A binder for the virulence factor domain-containing protein from Actinomycetes faces a mixed chemical problem. The site sets aromatic rings and methionines among charged side chains, so covering its greasy surface risks taking water from polar groups that then need new partners.

Target sequence: MSPRETGPQLSVIWWQDLPAQVVARDAARSARAELHPRFQRAIDRAAMGGGLAGADEYMEHWRTVTRPCGPDLDAEVAAEVAALEQAHPKERVEEIVRAVRDAREDTP

Starting 63-residue minibinder: SRIREAVRRILERAGSLAQAAAEYIEFMMELRARGLSEEDAREYLEAFKEYYEYEKELRRRAQ

The predicted pose of the binder on its target:
Amino acid sequence: MSPRETGPQLSVIWWQDLPAQVVARDAARSARAELHPRFQRAIDRAAMGGGLAGADEYMEHWRTVTRPCGPDLDAEVAAEVAALEQAHPKERVEEIVRAVRDAREDTP
Amino acid sequence: SRIREAVRRILERAGSLAQAAAEYIEFMMELRARGLSEEDAREYLEAFKEYYEYEKELRRRAQ
């Protein structure tokens, strides 16, 4: 168990390699900022390739990555959103969707 | 139950299934920080899966 519970932390919630949500928290509050809509739409498209994914399969791909962050929670989430959007232009997002779809087709 | 109702509210207010799942995960992070039992965690997950399947079917029919 990490002794992390008192300092501010930032979390990115991922479905496979697609980011869905950025949240930063401390003892008093949380902050979030919107990612570009392409991410949530891409997650839905990737999960629905060839039909909507069953709940078990869908949920097993969700994960959270958490790190310490600075005390200005609003600034922290805005910076992380900008970094994620810069790292994932539309072309990159479409590559990830295609890779997910191809992997699902290859799984018995 | 209160668990089922909390999960239902997340799914009903979300604009997409991905948003609902992300909000559900954020909610679970909060509960775990407050000492969520393993049994309750399993009940929350099963409730989310049930409502996910229901919402998925509703969205399919609306298309």

The binder's second helix lies against target Q40, I43 and W62, while its third meets the stretch from target L52 to M59. All structures and binding outcomes here are computed, not measured.

## Trial 1

Q: In brief, what is the predicted binding consequence of A18->N, Y52->W and E53->L?

A: A steep decline. N18 gains hydrogen bonds to target D44 and Y58 but stops touching Q40. In the third helix, W52 and L53 keep their packing but lose hydrogen bonds to the target backbone at A53 and A55. Crowding at binder position 18 or unpaired backbone groups could be responsible. The starting design remains the current lead.

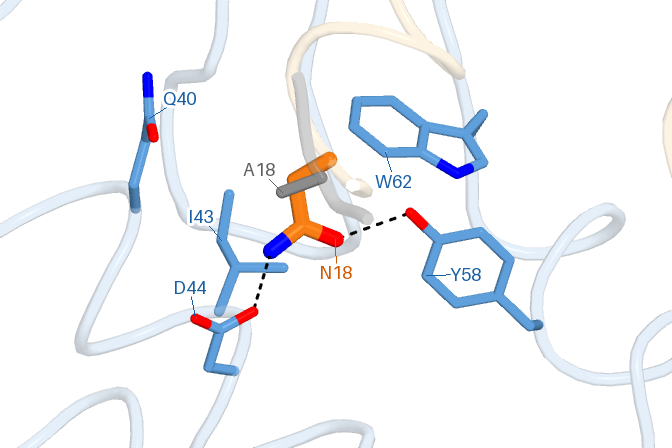
A18->N beside target Q40, D44 and Y58, with the old side chain gray, the new one orange and target residues blue. In every panel, a dashed line is a polar contact in that particular model; some don't hold up in repeat predictions, and the text doesn't count them.

## Trial 2

Q: How would you characterise the modelled effect of L17->Y, E23->W and Y52->F?

A: Favourable: predicted binding improves. Where L17 only grazed the site, Y17 rests against target D44 and M48 and makes backbone hydrogen bonds to D44 and Y58. W23 hydrogen-bonds to target E34. F52 trades a bond to target A53 for contact with M48. Fuller aromatic cover of that methionine may help. All three swaps are kept.

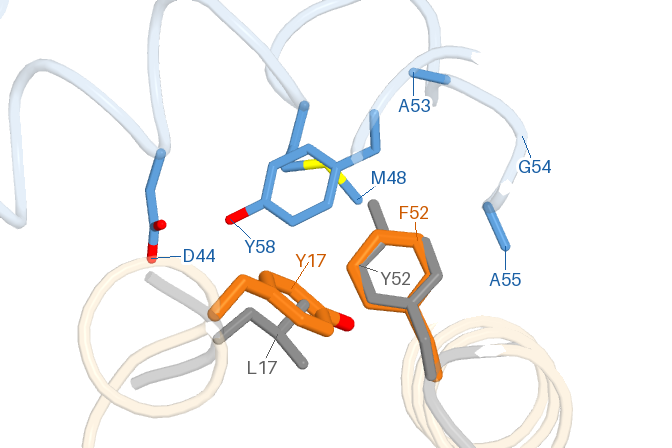
Y52->F and L17->Y with target D44, M48, A55 and Y58.

## Trial 3

Q: After Y17->A, E30->R and K56->R, how well is this binder expected to bind?

A: Probably less well. A17 scarcely reaches target D44 and M48. R30 replaces a salt bridge to target R25 with a like charge near R32, while R56 shifts its packing from target L52 to M48. Lost coverage and repulsion are both plausible costs. The current lead stands.

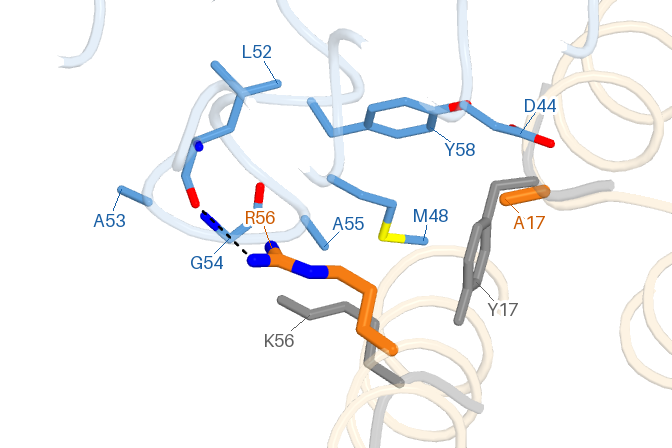
K56->R and Y17->A with target D44, M48 and L52.

## Trial 4

Q: What is predicted for binding with A18->S and E53->D?

A: Decline. S18 adds a hydrogen bond to the backbone of target Q40, but binder Y17 loses its backbone bond to target D44. D53 keeps glutamate's contacts with target A55. Even a hydroxyl may unsettle the second helix's start, though the swaps cannot be separated. Neither is kept.

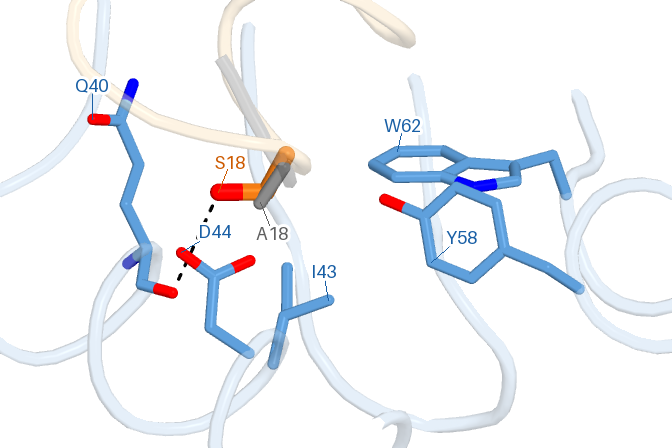
A18->S among target Q40, I43, D44 and W62.

## Trial 5

Q: What effect do E26->R and E30->R have on modelled binding?

A: A strongly unfavourable one. The glutamates formed salt bridges with target R32 and R25, respectively. The variant cannot be placed reliably, but setting arginines opposite arginines suggests repulsion. Both swaps are dropped.

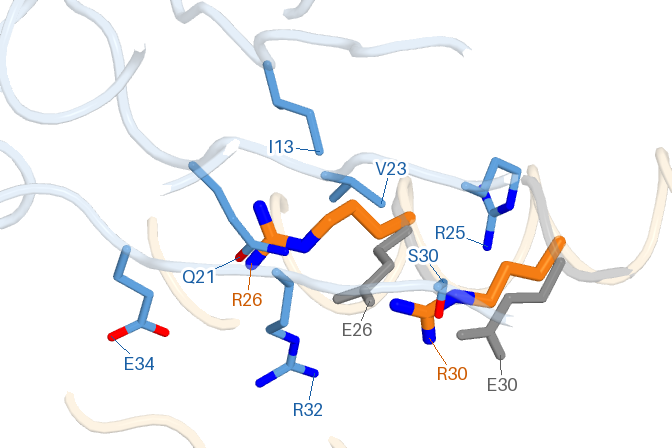
E26->R and E30->R, laid onto the earlier design's pose, near target R25 and R32.

## Trial 6

Q: With Y24->F and E26->S, how well is the design predicted to bind?

A: Probably better than before. F24 touches target M59 as tyrosine did. S26 gives up the salt bridge to target R32 but hydrogen-bonds to both Q21 and R32. A small polar group may be cheaper to bury here, although either swap could supply the gain. Both join the current lead.

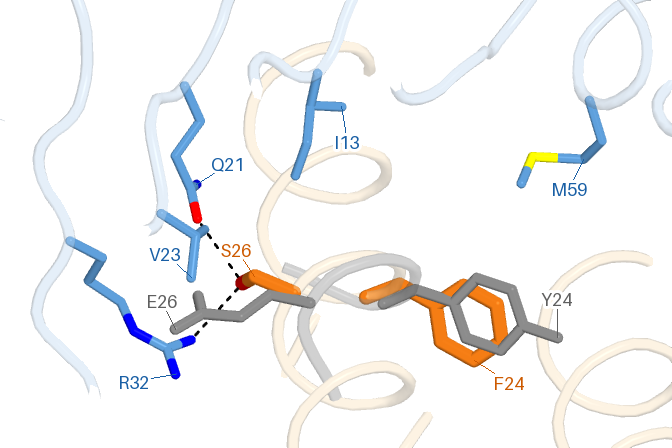
E26->S and Y24->F with target Q21, R32 and M59.

## Trial 7

Q: Briefly, what binding consequence is computed for A18->L, A21->D and S26->D?

A: A large decline. No dependable bound arrangement emerges. Binder A18 fitted against target I43 and W62, and binder A21 against target Y58 and W62, so leucine may be too bulky and aspartate costly to bury. What replaces serine's hydrogen bonds is unknown. Nothing carries forward.

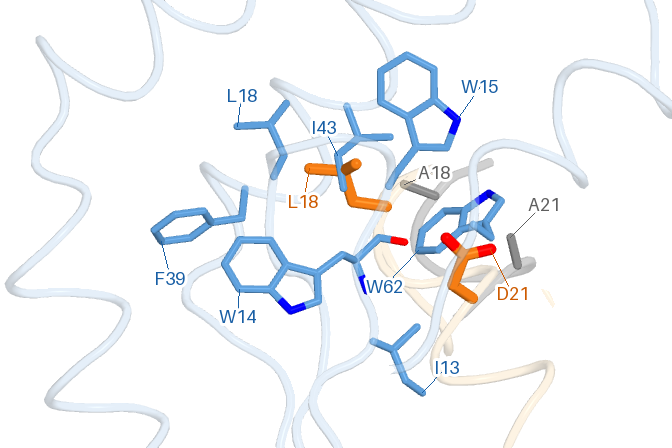
A18->L and A21->D, laid onto the earlier design's pose, with target F39, I43 and W62.

## Trial 8

Q: How do A22->I and K49->E affect predicted binding?

A: Very unfavourably. I22 extends beyond target W62 to A20, Q21 and Q40, while binder Y17 loses hold of target D44. E49 puts an acid beside target D56, where lysine made a salt bridge. Repulsion and a nudged helix may outweigh the added packing. The current lead is unchanged.

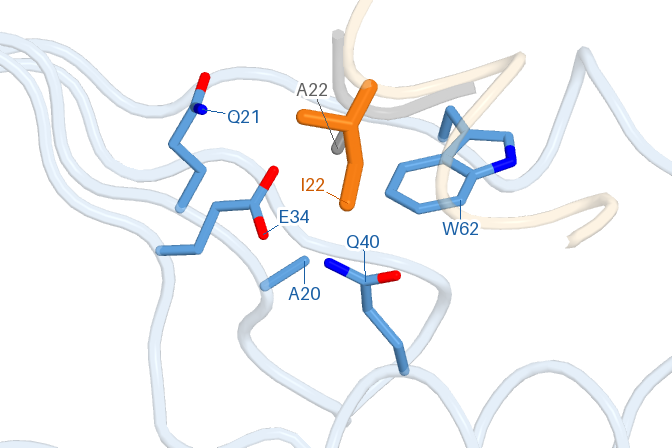
A22->I with target A20, Q21, Q40 and W62.

## Trial 9

Q: After A22->Y and I25->M, how well does the modelled binder bind?

A: Probably about as well as before. Y22 adds packing and hydrogen-bonds to target E34 and Q40. M25 retains target I13 and W62 and reaches R63. Binder position 22 apparently has room for a ring, but extra contacts need not bring a gain. Neither swap is adopted.

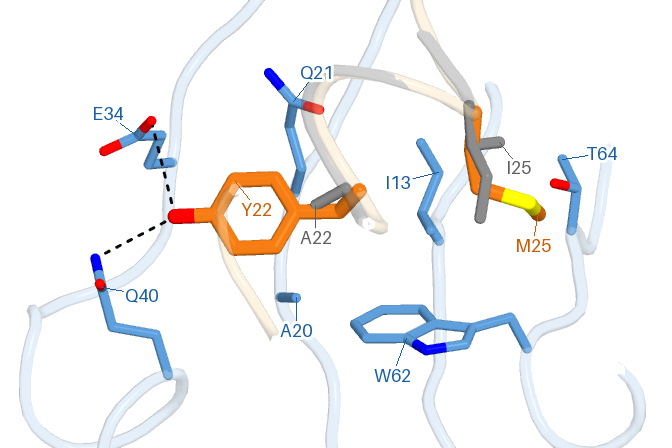
A22->Y and I25->M with target I13, E34, Q40 and W62.

## Trial 10

Q: In short, what is expected for binding with Y17->H, A18->K and A33->M?

A: A sharp decline. H17 loses tyrosine's steady contacts, and K18 loses alanine's packing against target Q40, I43 and W62. M33 touches target R25 as alanine did. Lysine probably fits poorly in alanine's space, though it is not tested alone. All three are discarded.

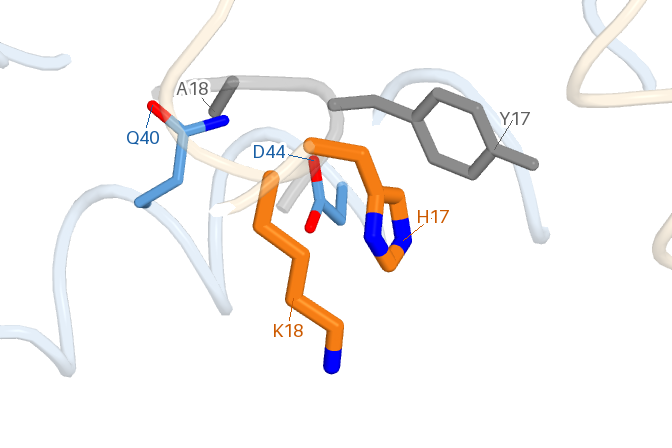
A18->K and Y17->H near target Q40 and D44, with the old binder laid onto the new pose.

## Trial 11

Q: How would you describe the computed effect of L11->F and E43->R?

A: Favourable: binding is predicted to improve. Neither position, in the first and third helices respectively, touches the target consistently before or after, and binder E30 even loses its salt bridge to target R25. The contacts do not explain this gain. Both swaps enter the current lead.

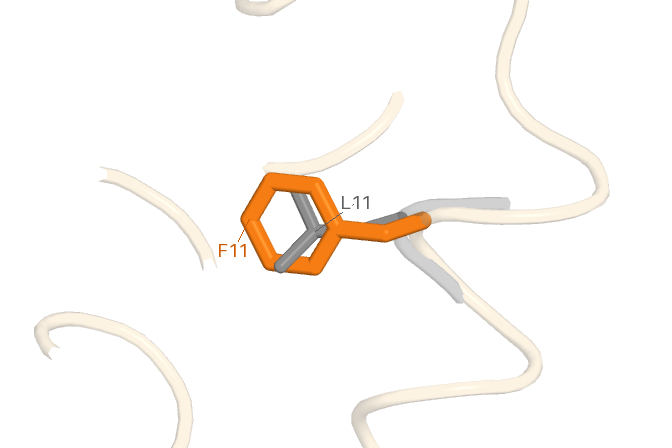
L11->F, with no target residue close enough to draw.

## Trial 12

Q: Following K49->Q and F52->I, how well is the binder predicted to hold?

A: Probably less well than before. Neutral Q49 cannot keep the salt bridge to target D56. I52 still touches target A55 and Y58 but exchanges M48 for M59. The missing charge, the missing ring or both may matter. The current lead stays.

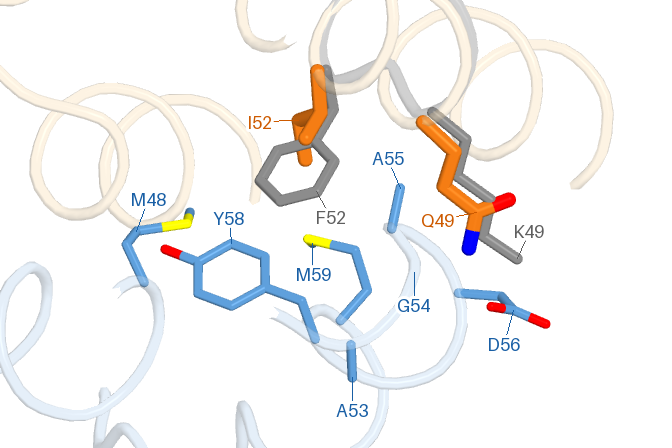
F52->I and K49->Q with target M48, D56, Y58 and M59.

## Trial 13

Q: What do A21->R and F48->M do to predicted binding?

A: A severe decline. The variant has no trustworthy placement. Binder A21 sat against target Y58 and W62, where a long, charged arginine probably cannot fit. Removing the binder's ring from target M59 may add to the cost. Both swaps are rejected.

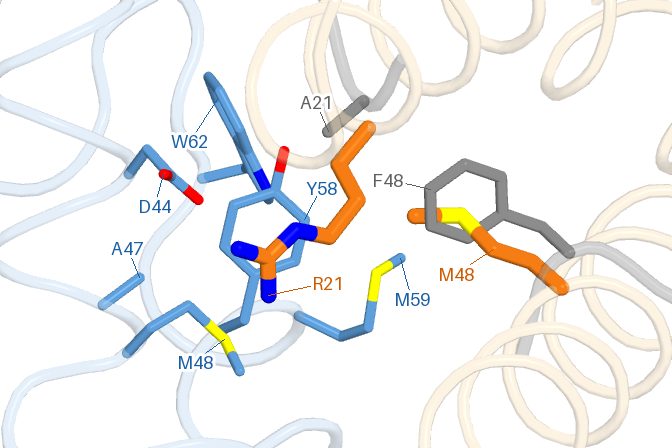
A21->R and F48->M with target Y58, M59 and W62.

## Trial 14

Q: What is the modelled effect of S26->A and L45->T on binding?

A: Neutral: it is essentially unaltered. A26 loses the hydrogen bond to target Q21 and leans on R32, while T45 gives up leucine's contact with target M59. Neither lost contact seems essential. The current lead is retained.

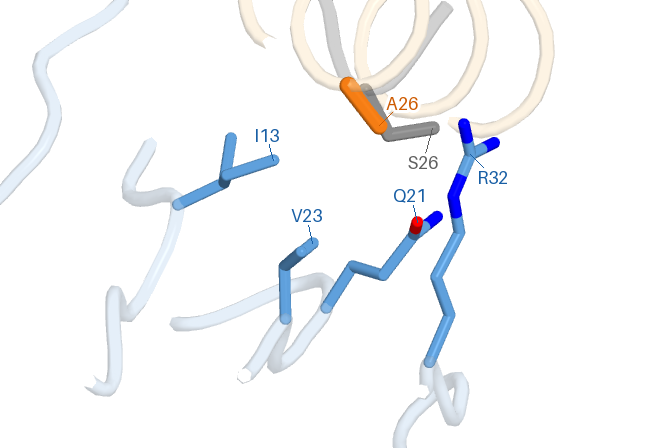
S26->A with target Q21, V23 and R32.

## Trial 15

Q: After A18->V and Q19->N, how well is this design expected to bind?

A: Probably far less well. V18 loses alanine's contacts with target Q40 and W62, and binder Y17 separates from target D44. N19 adds a hydrogen bond to target Q40, but binder S16 loses one. Valine's branch may displace the helix end. Neither swap survives.

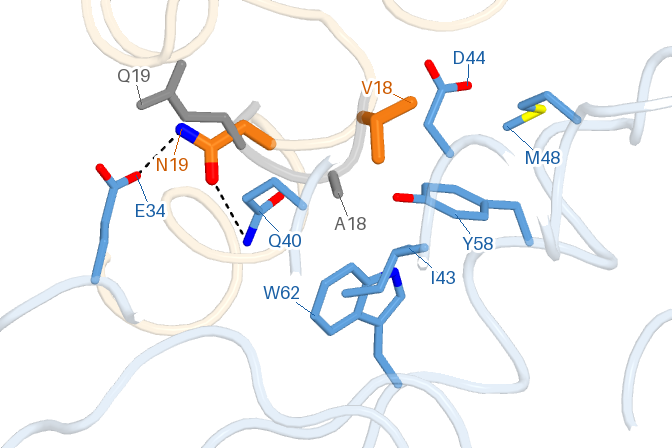
A18->V and Q19->N with target E34, Q40, D44 and W62.

## Trial 16

Q: Which word sums up the predicted binding change from A21->M and M29->Q?

A: Decline. M21 keeps target Y58 and W62 and adds M59, but binder A22, K49 and K56 each lose packing, suggesting that the added bulk acts as a wedge. Q29 exchanges nonpolar contact with target V23 for a hydrogen bond to T64, another possible cost. The current lead holds.

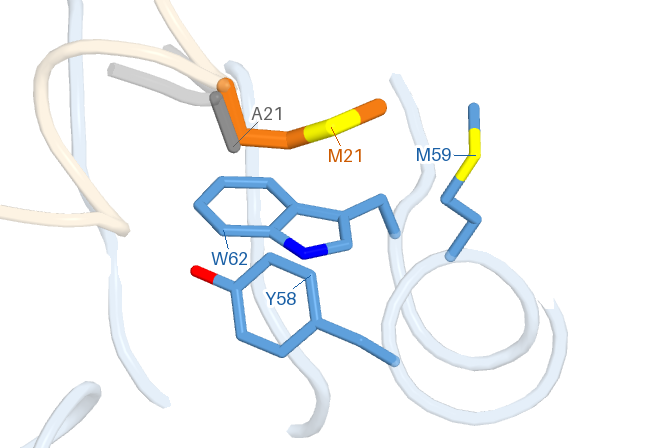
A21->M with target Y58, M59 and W62.

## Trial 17

Q: How would you characterise the effect of A18->V and L45->V on computed binding?

A: Strongly unfavourable. V18 keeps alanine's packing partners, but both it and binder Y17 lose backbone bonds to target D44. V45 no longer holds target M59. Since losing that contact was tolerated in trial 14, V18 is the likelier cause. Neither swap is kept.

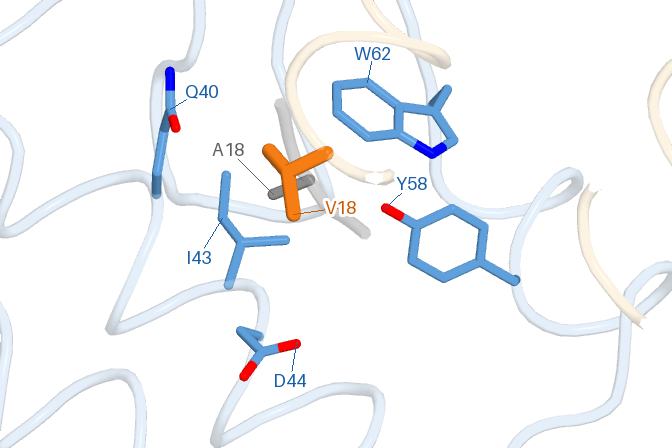
A18->V with target Q40, I43, D44 and W62.

## What the target wants

The best design comes from trial 11 and carries L11->F, L17->Y, E23->W, Y24->F, E26->S, E43->R and Y52->F. It is predicted to bind far better than the start.

Final sequence: SRIREAVRRIFERAGSYAQAAAWFISFMMELRARGLSEEDARRYLEAFKEYFEYEKELRRRAQ

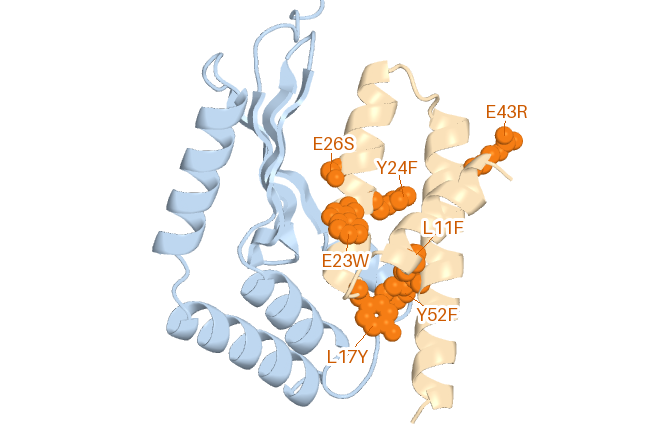
The final complex, with the target pale blue, the binder pale orange and side chains that differ from the start as orange spheres.

The predictions favour alanine at binder positions 18 and 21, close against target I43, Y58 and W62. Every variant replacing either fares worse, although always alongside other swaps. They also favour aromatic Y17 and F52 around target M48, and backbone bonds from binder positions 17 and 18 to target D44.

Around this core, the favoured design has nonpolar I25 against target I13 and W62, F48 against target M59, and positive K49 opposite target D56. Binder E53 and K56 hydrogen-bond to the target backbone. Binder positions 22, 26 and 45 look more forgiving, accepting tyrosine, alanine and threonine respectively.

The predictions argue against bulk or charge at binder positions 18 and 21, an acid facing target D56, and arginines facing target R25 and R32.